Shaping a nanobody against a flavobacterial dihydrolipoamide dehydrogenase

A glutamine on one strand of the target meets every binding loop of the starting nanobody: CDR1, CDR2 and CDR3. The target is dihydrolipoamide dehydrogenase from Flavobacteriia, possibly a single domain of it. All structures here are modeled, and every verdict on binding is a prediction drawn from them rather than a measurement.

The target sequence: MKKILLLLVIAAGFSACEGDQGPPGFDGVNIVAQSFETTVNFSAPDYSVLVPYPNNITVFPNDMTLAYILFDQVPGNNGGLVDVWRLLPQTLYTDFGEFQYNYDFTNGDATLFLDGPASTDFNNLTTADLNNQTFRIVILPAELANNPLLDVTDYEAVMNLANLNNSDIIKIEN

The starting nanobody: EVQLVESGGGLVQAGGSLRLSCVASGIDIDTRGMAWYRQPPGNERDWVATIFKYNPNYADSVKGRFTVSRDNAKNTLYLQMNSLEPEDTATYYCWDSESKIWGQGTLVTVSS

Structure prediction before any mutation:
Amino acid sequence: MKKILLLLVIAAGFSACEGDQGPPGFDGVNIVAQSFETTVNFSAPDYSVLVPYPNNITVFPNDMTLAYILFDQVPGNNGGLVDVWRLLPQTLYTDFGEFQYNYDFTNGDATLFLDGPASTDFNNLTTADLNNQTFRIVILPAELANNPLLDVTDYEAVMNLANLNNSDIIKIEN
Amino acid sequence: EVQLVESGGGLVQAGGSLRLSCVASGIDIDTRGMAWYRQPPGNERDWVATIFKYNPNYADSVKGRFTVSRDNAKNTLYLQMNSLEPEDTATYYCWDSESKIWGQGTLVTVSS
Repeated sequence: MKKILLLLVIAAGFSACEGDQGPPGFDGVNIVAQSFETTVNFSAPDYSVLVPYPNNITVFPNDMTLAYILFDQVPGNNGGLVDVWRLLPQTLYTDFGEFQYNYDFTNGDATLFLDGPASTDFNNLTTADLNNQTFRIVILPAELANNPLLDVTDYEAVMNLANLNNSDIIKIEN
Repeated sequence: EVQLVESGGGLVQAGGSLRLSCVASGIDIDTRGMAWYRQPPGNERDWVATIFKYNPNYADSVKGRFTVSRDNAKNTLYLQMNSLEPEDTATYYCWDSESKIWGQGTLVTVSS
């Protein structure tokens, strides 16, 4: 009786440890979060860039693909600058109207593009809007994406939950 | 090569104004984080202001008095300093976040 109860407590403890912190890594199971960074220039007429996934990234049908834009740089505690990432879609409000940075994705690529109402004349966009726009693509397995405590608009919370290190993110040219 | 050249420093009375300029070459300043730092005499270099795209940020000690801006056509970063006080006395440096290059600095002296 008492030994059986102790075994049940131990088994319950072991089965709970996988749900405690960020994603587990398993050999032979591809459920780890993945990420990469790309810097692009947008140009007329399409204002759209197709970004193939790096060869070492595999995306499954139920994965969630998130895109963040480097929106700002602010002072850190140690005198350097800290990057501020915002989840797409990101709308900007200008004197000539609004536009947004947006994305869509397939199992093999993501497309980064500008969008807006027909009244917004994209000929008014400047190099600050168009050139050297840096994005991070984060691919979450369905199990991580369904975590009810996850706020996908909080980039650092996503990276921490996903066990992704900002300093190790692969940068690709496109 | 990346090069940053500050100018516009000098001696000014308390309550006065100065505008600092940082002319950049070898980079395009409008698509990256640019910053102003200052080093008071005998002290460490302190952050003053940053601009990234359209977003300025300021140290609490200069908010409302200093304005960072840029002229993309001249590839020049500016720091407009108003209501200057003696504690603003420092060598002011321009800094590029991507190359991590510093300018040579420009001395600002605010007399009482």

Numbering runs sequentially along each chain, without an antibody scheme. The glutamine is Gln73, and it hydrogen bonds to the binder's Ser97 and Gly33 backbone. The binder's Phe52 lies along the target strand from Leu70 to Gln73, while its Tyr54 reaches a target helix bearing Asp129. Each variant is built on, and compared with, the best design so far, called the template.

What happens with Tyr54Lys + Asn57Thr, both in CDR2? The variant is predicted to bind about as well, and the template stays. Lysine trades the tyrosine's hydrogen bonds with the target's Thr126 and Asp129 for a salt bridge to Asp129, while threonine drops the bond to the target's Asp72. Gains and losses may cancel.

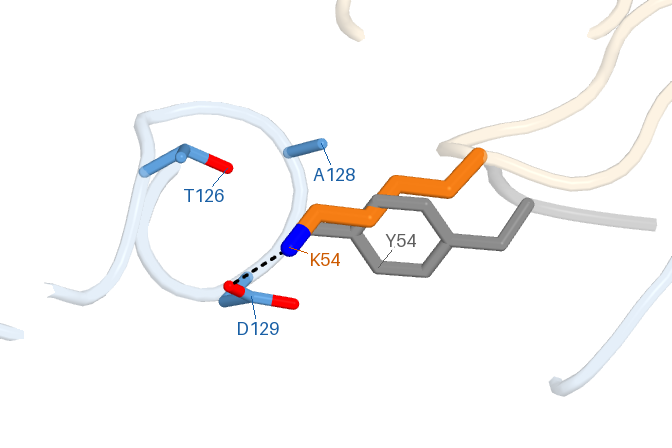
Tyr54Lys beside target Thr126, Ala128 and Asp129, with the old side chain gray, the new one orange and the target's residues blue. The close-ups each come from a single predicted structure, whose polar contacts are dashed; a bond that most other predictions lack is treated as absent in the text.

How does Asp30Trp + Phe52His + Tyr54Asn + Ser97Gly fare? It is predicted to bind worse. Tryptophan in CDR1 swaps a hydrogen bond for packing against the target's Thr127, Asn131 and Asn132. However, histidine loses the target's Phe71, asparagine only grazes the helix, and glycine in CDR3 gives up the bond to Gln73. Those losses probably outweigh the new packing.

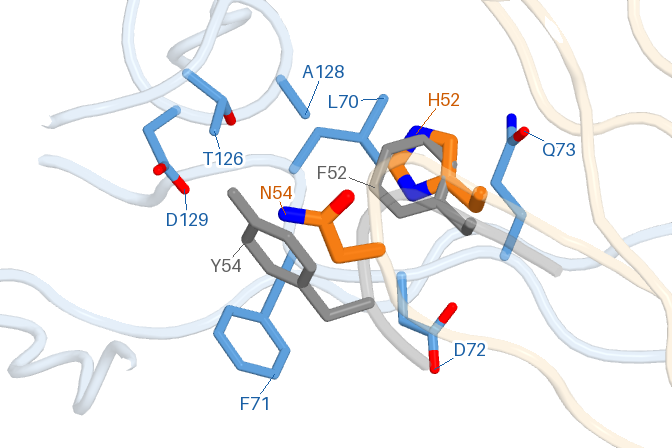
Phe52His and Tyr54Asn with target Leu70 to Gln73, Thr126, Ala128 and Asp129.

What would you expect from Thr31Leu + Thr50Ala + Phe52Gly + Trp95Met? Predicted binding is far worse. In the template, Thr31 hydrogen bonds to the target's Asn132, Thr50 and Trp95 rest against its Leu81, and Phe52 covers the strand. The variant cannot be placed reliably, so lost packing is only a plausible cause.

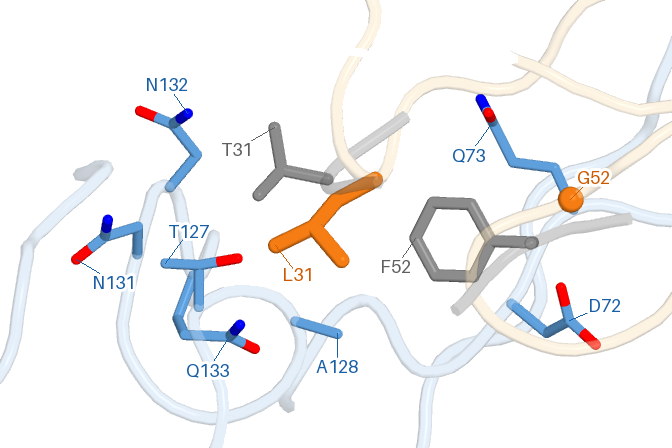
Thr31Leu and Phe52Gly near target Asp72, Gln73, Asn131 and Asn132.

And Gly33Glu + Phe52Ile + Tyr54Arg + Ser97Asp? This variant is also predicted to bind far worse, with no dependable model of the complex. It removes the ring from the strand and puts acids at both binder positions that hydrogen bond to the target's Gln73. Either could hurt, but no single change can be blamed.

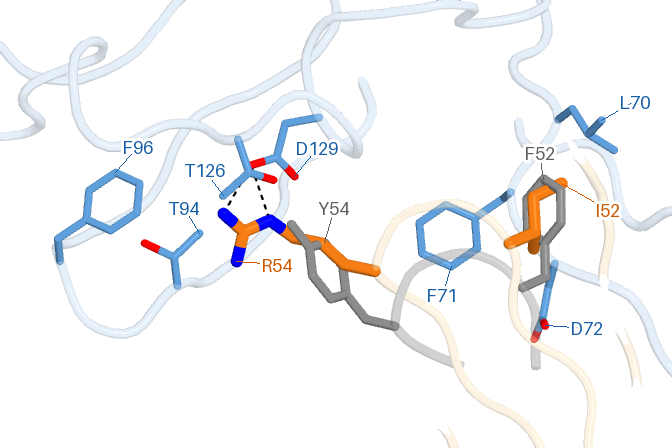
Tyr54Arg and Phe52Ile among target Leu70 to Asp72, Thr94, Phe96, Thr126 and Asp129.

Where does Thr50Trp + Tyr54Leu lead? To a design predicted to bind far worse, whose position on the target is uncertain. Tryptophan may be too large for the threonine's place beside the target's Leu81, and the leucine side chain cannot supply the tyrosine's hydrogen bonds.

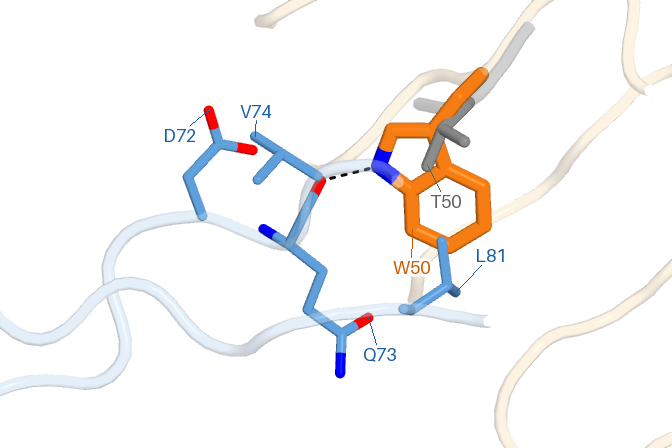
Thr50Trp beside target Asp72, Gln73, Val74 and Leu81.

What about Met34Leu + Asn57His? The pair is predicted to bind better and enters the template. Histidine keeps the asparagine's hydrogen bond to the target's Asp72 and adds packing against Asp72 and Val74, as a polar ring can. The binder's Ser97 also gains contact with the target's Leu81. Position 34 in CDR1 has no lasting target contact before or after, so histidine is the likelier contributor, though an internal effect of leucine remains possible.

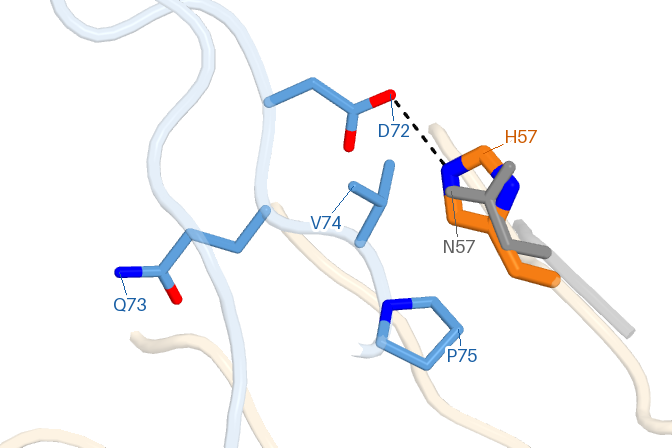
Asn57His alongside target Asp72 to Pro75.

Which way does Asp30Asn + Phe52Tyr + Tyr54Glu + Asn55Pro go? The prediction is for worse binding. Asn30 retains the bond to the target's Thr127, and Tyr52 keeps the strand packing while bonding to the target's Leu70 backbone, a bond the binder's Lys53 loses. Glu54 disengages, perhaps repelled by the target's Asp129, and proline forfeits the asparagine's bond to the target's Phe71 backbone.

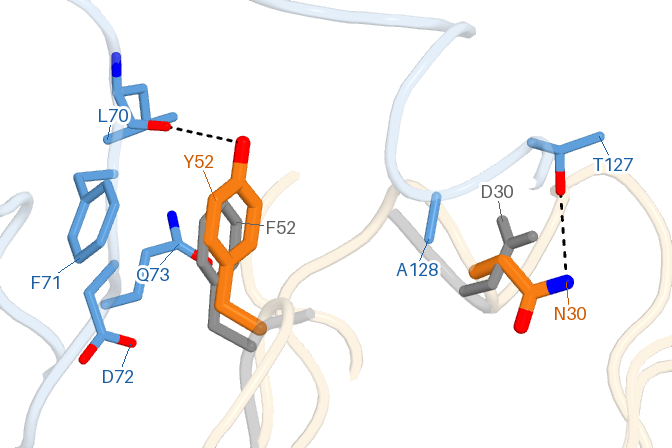
Phe52Tyr and Asp30Asn with target Leu70 to Gln73, Thr127 and Ala128.

What follows from Gly33Asn + Tyr54His? This one is predicted to bind worse. Asn33 in CDR1 touches the target's Leu81 and hydrogen bonds to its Gln73, but the binder's Ser97 loses its own bond there, which suggests competition for the glutamine. Histidine still bonds to the target's Asp129 but no longer to Thr126.

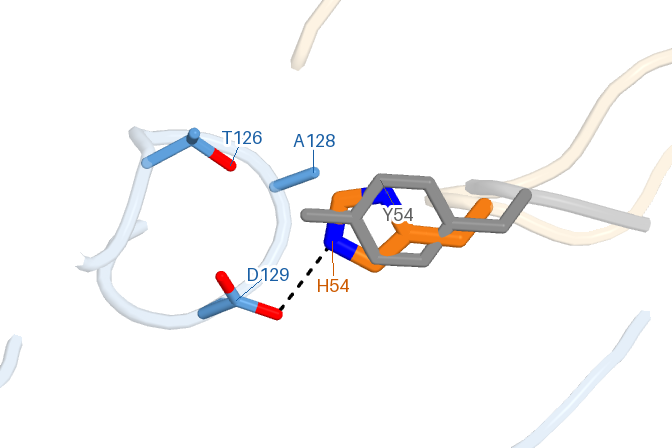
Tyr54His facing target Thr126, Ala128 and Asp129.

How would you judge Thr50Ser + Phe52Ser + Asn55Tyr + Ser97Pro? It is predicted to bind far worse, and no trustworthy arrangement emerges. The binder gives up the ring on the strand, along with the side chains that bond to the target's Phe71 backbone and Gln73. Too little may remain to hold it in place.

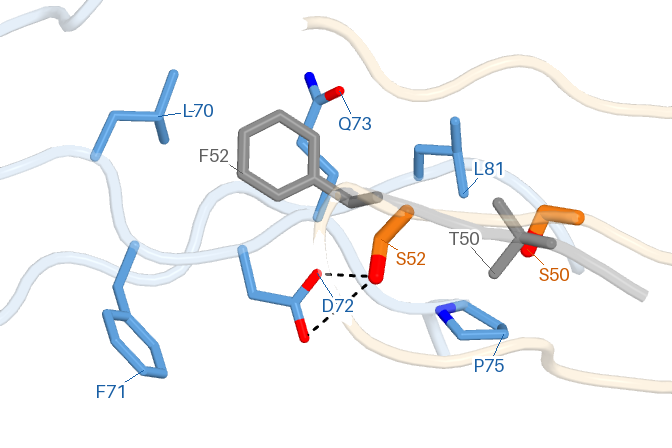
Phe52Ser and Thr50Ser near target Leu70 to Gln73, Pro75 and Leu81.

What does Phe52Ile + Asn55Leu do? Binding is again predicted to be far worse, leaving no reliable contacts to inspect. Isoleucine is hydrophobic but lacks a flat face to lay along the strand, and leucine resembles asparagine in size but lacks its hydrogen-bonding amide. Hydrophobicity alone seems insufficient for this pair of positions.

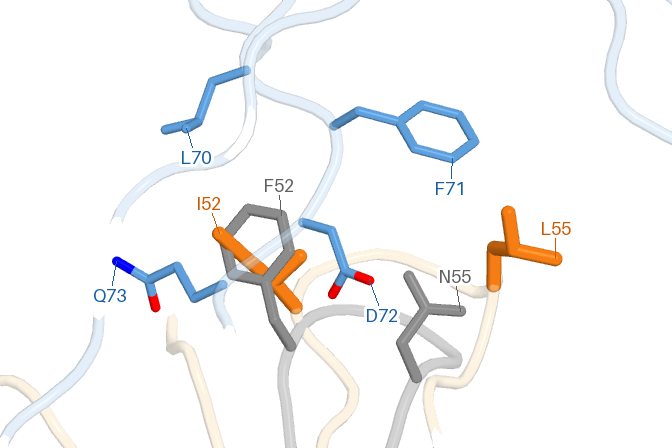
Phe52Ile and Asn55Leu along target Leu70 to Gln73.

How about Asp30Ala + Thr50Ile? This variant is predicted to bind better and becomes the template. Isoleucine, branched like threonine but less polar, keeps contact with the target's Leu81 and adds Gln73. Alanine surrenders the hydrogen bond to the target's Thr127, but the binder's Asp28 takes it over and Thr31 packs there too. Either change could be responsible, and the gain comes although the binder's Gly33 and Lys53 lose their bonds to the strand.

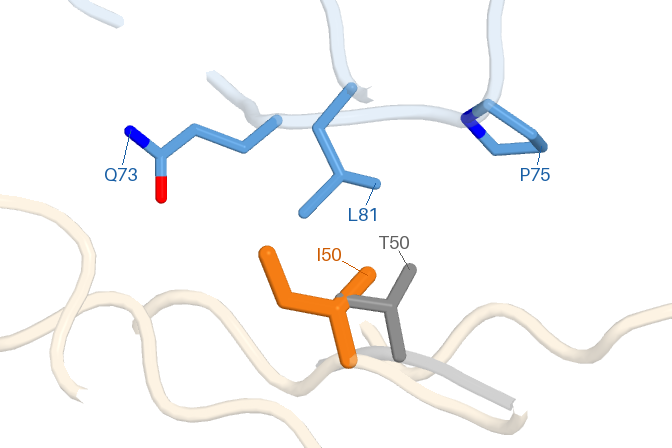
Thr50Ile beside target Gln73, Pro75 and Leu81.

What comes of Tyr54Gly + Ser97Asp? Worse predicted binding. Glycine abandons the tyrosine's contacts around the target's Asp129. Aspartate touches the target's Leu81 but loses the bond to Gln73 and lies near the target's Asp83, where like charges probably repel.

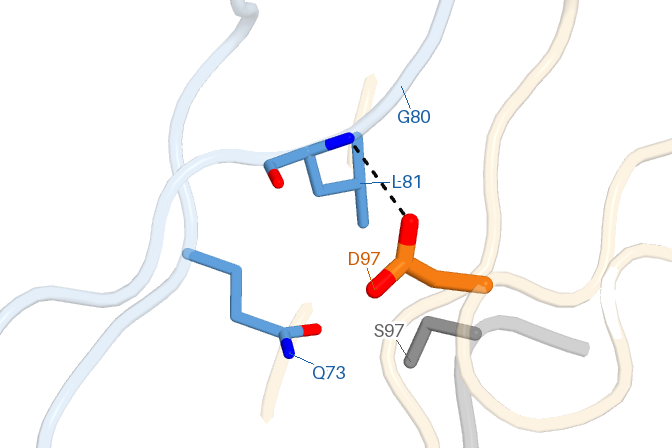
Ser97Asp near target Gln73, Gly80 and Leu81.

Where would you place Ile50Arg + Tyr54Asp? It is predicted to bind far worse, and its placement is unresolved. The template suggests two difficulties: a long, charged arginine beside the target's hydrophobic Leu81, and an acid facing its Asp129.

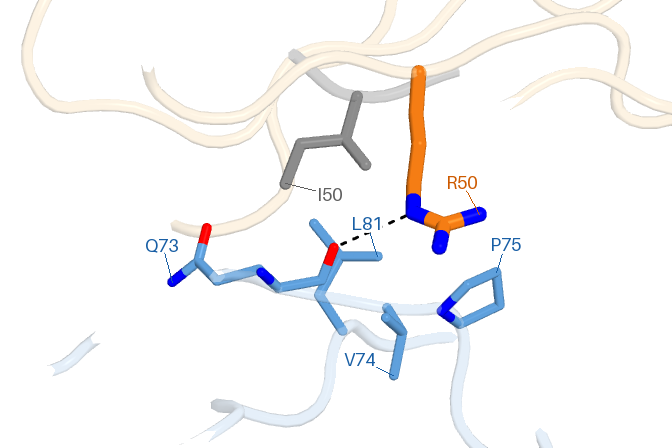
Ile50Arg with target Gln73, Val74, Pro75 and Leu81.

What is the effect of Ile29Val + Ile50Thr + Tyr54Arg + Pro56Ile? The variant is predicted to bind better, and all four changes pass into the template. Arginine replaces the tyrosine's contacts with a salt bridge to the target's Asp129. Position 50 returns to threonine, still against the target's Leu81, and the binder's framework Tyr37 gains a bond to the target's Gly79 backbone. Binder positions 29 and 56 make no persistent target contact before or after, so the contacts leave their part unexplained. The salt bridge may help, but it is not tested alone, and the same arginine appears earlier in a variant predicted to bind far worse.

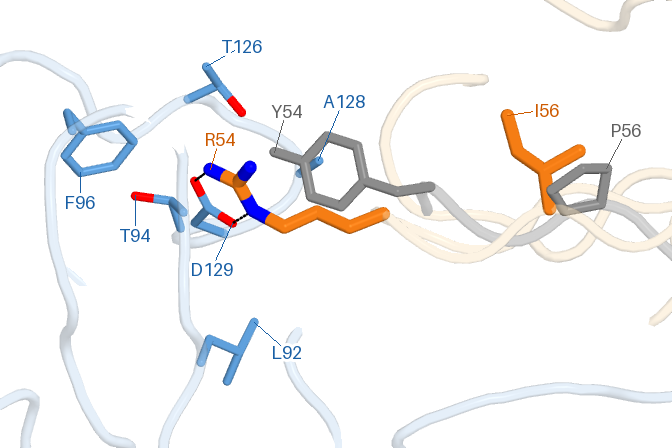
Tyr54Arg and Pro56Ile among target Leu92, Thr94, Phe96, Thr126, Ala128 and Asp129.

How does Gly33Ser + Phe52Tyr compare? It is predicted to bind worse. Ser33 hydrogen bonds to the target's Gln73, which glycine only brushes, but the binder's Ser97 loses its bond there, just as with Asn33. The ring at position 52 also loses Gln73, and Thr50 leaves the target's Leu81. New bonds from the binder's Lys53 to the target backbone at Asn131 and Asn132 apparently do not compensate.

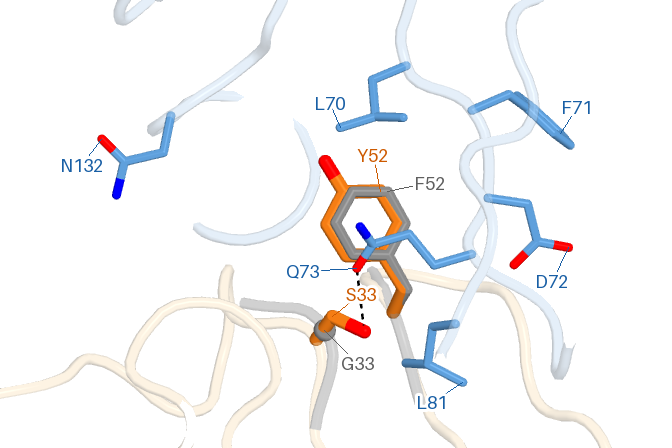
Phe52Tyr and Gly33Ser with target Leu70 to Gln73, Leu81 and Asn132.

The best design overall carries Ile29Val + Asp30Ala + Met34Leu + Tyr54Arg + Pro56Ile + Asn57His. It is predicted to bind far better than the starting nanobody, and its interface is modeled with confidence.

Its sequence: EVQLVESGGGLVQAGGSLRLSCVASGIDVATRGLAWYRQPPGNERDWVATIFKRNIHYADSVKGRFTVSRDNAKNTLYLQMNSLEPEDTATYYCWDSESKIWGQGTLVTVSS

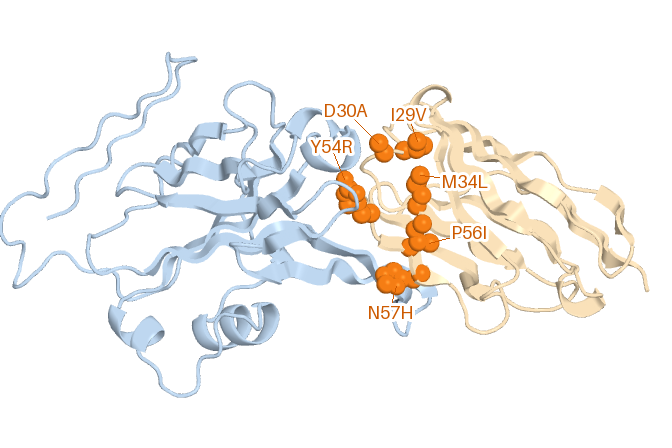
The whole final complex, with the target pale blue, the binder pale orange and the side chains that differ from the start as orange spheres.

So what does this target want from a binder? Along its strand from Leu70 to Pro75, the predictions favor a flat aromatic ring flanked by hydrogen-bonding side chains. The binder's Phe52 supplies the ring, Lys53 and Asn55 bond to the target backbone, and His57 both bonds and packs at the target's Asp72. Every variant that replaces Phe52 is predicted to bind worse, and far worse without a ring, though each carries other changes too.

Around the target's Leu81, the predictions favor a compact, branched threonine or isoleucine at binder position 50, alongside Trp95. At the target's Gln73, they favor keeping the binder's Ser97 hydroxyl and leaving Gly33 without a side chain. Binder position 54 is best given a long partner for the target's Asp129, such as arginine or tyrosine. The binder's Thr31, Tyr37 and Trp47 complete the interface.

The changes to avoid, judging from combinations, are acids at binder positions 54 and 97, very small, bulky or charged residues at 50, and anything that removes the ring at 52 or the amide at 55.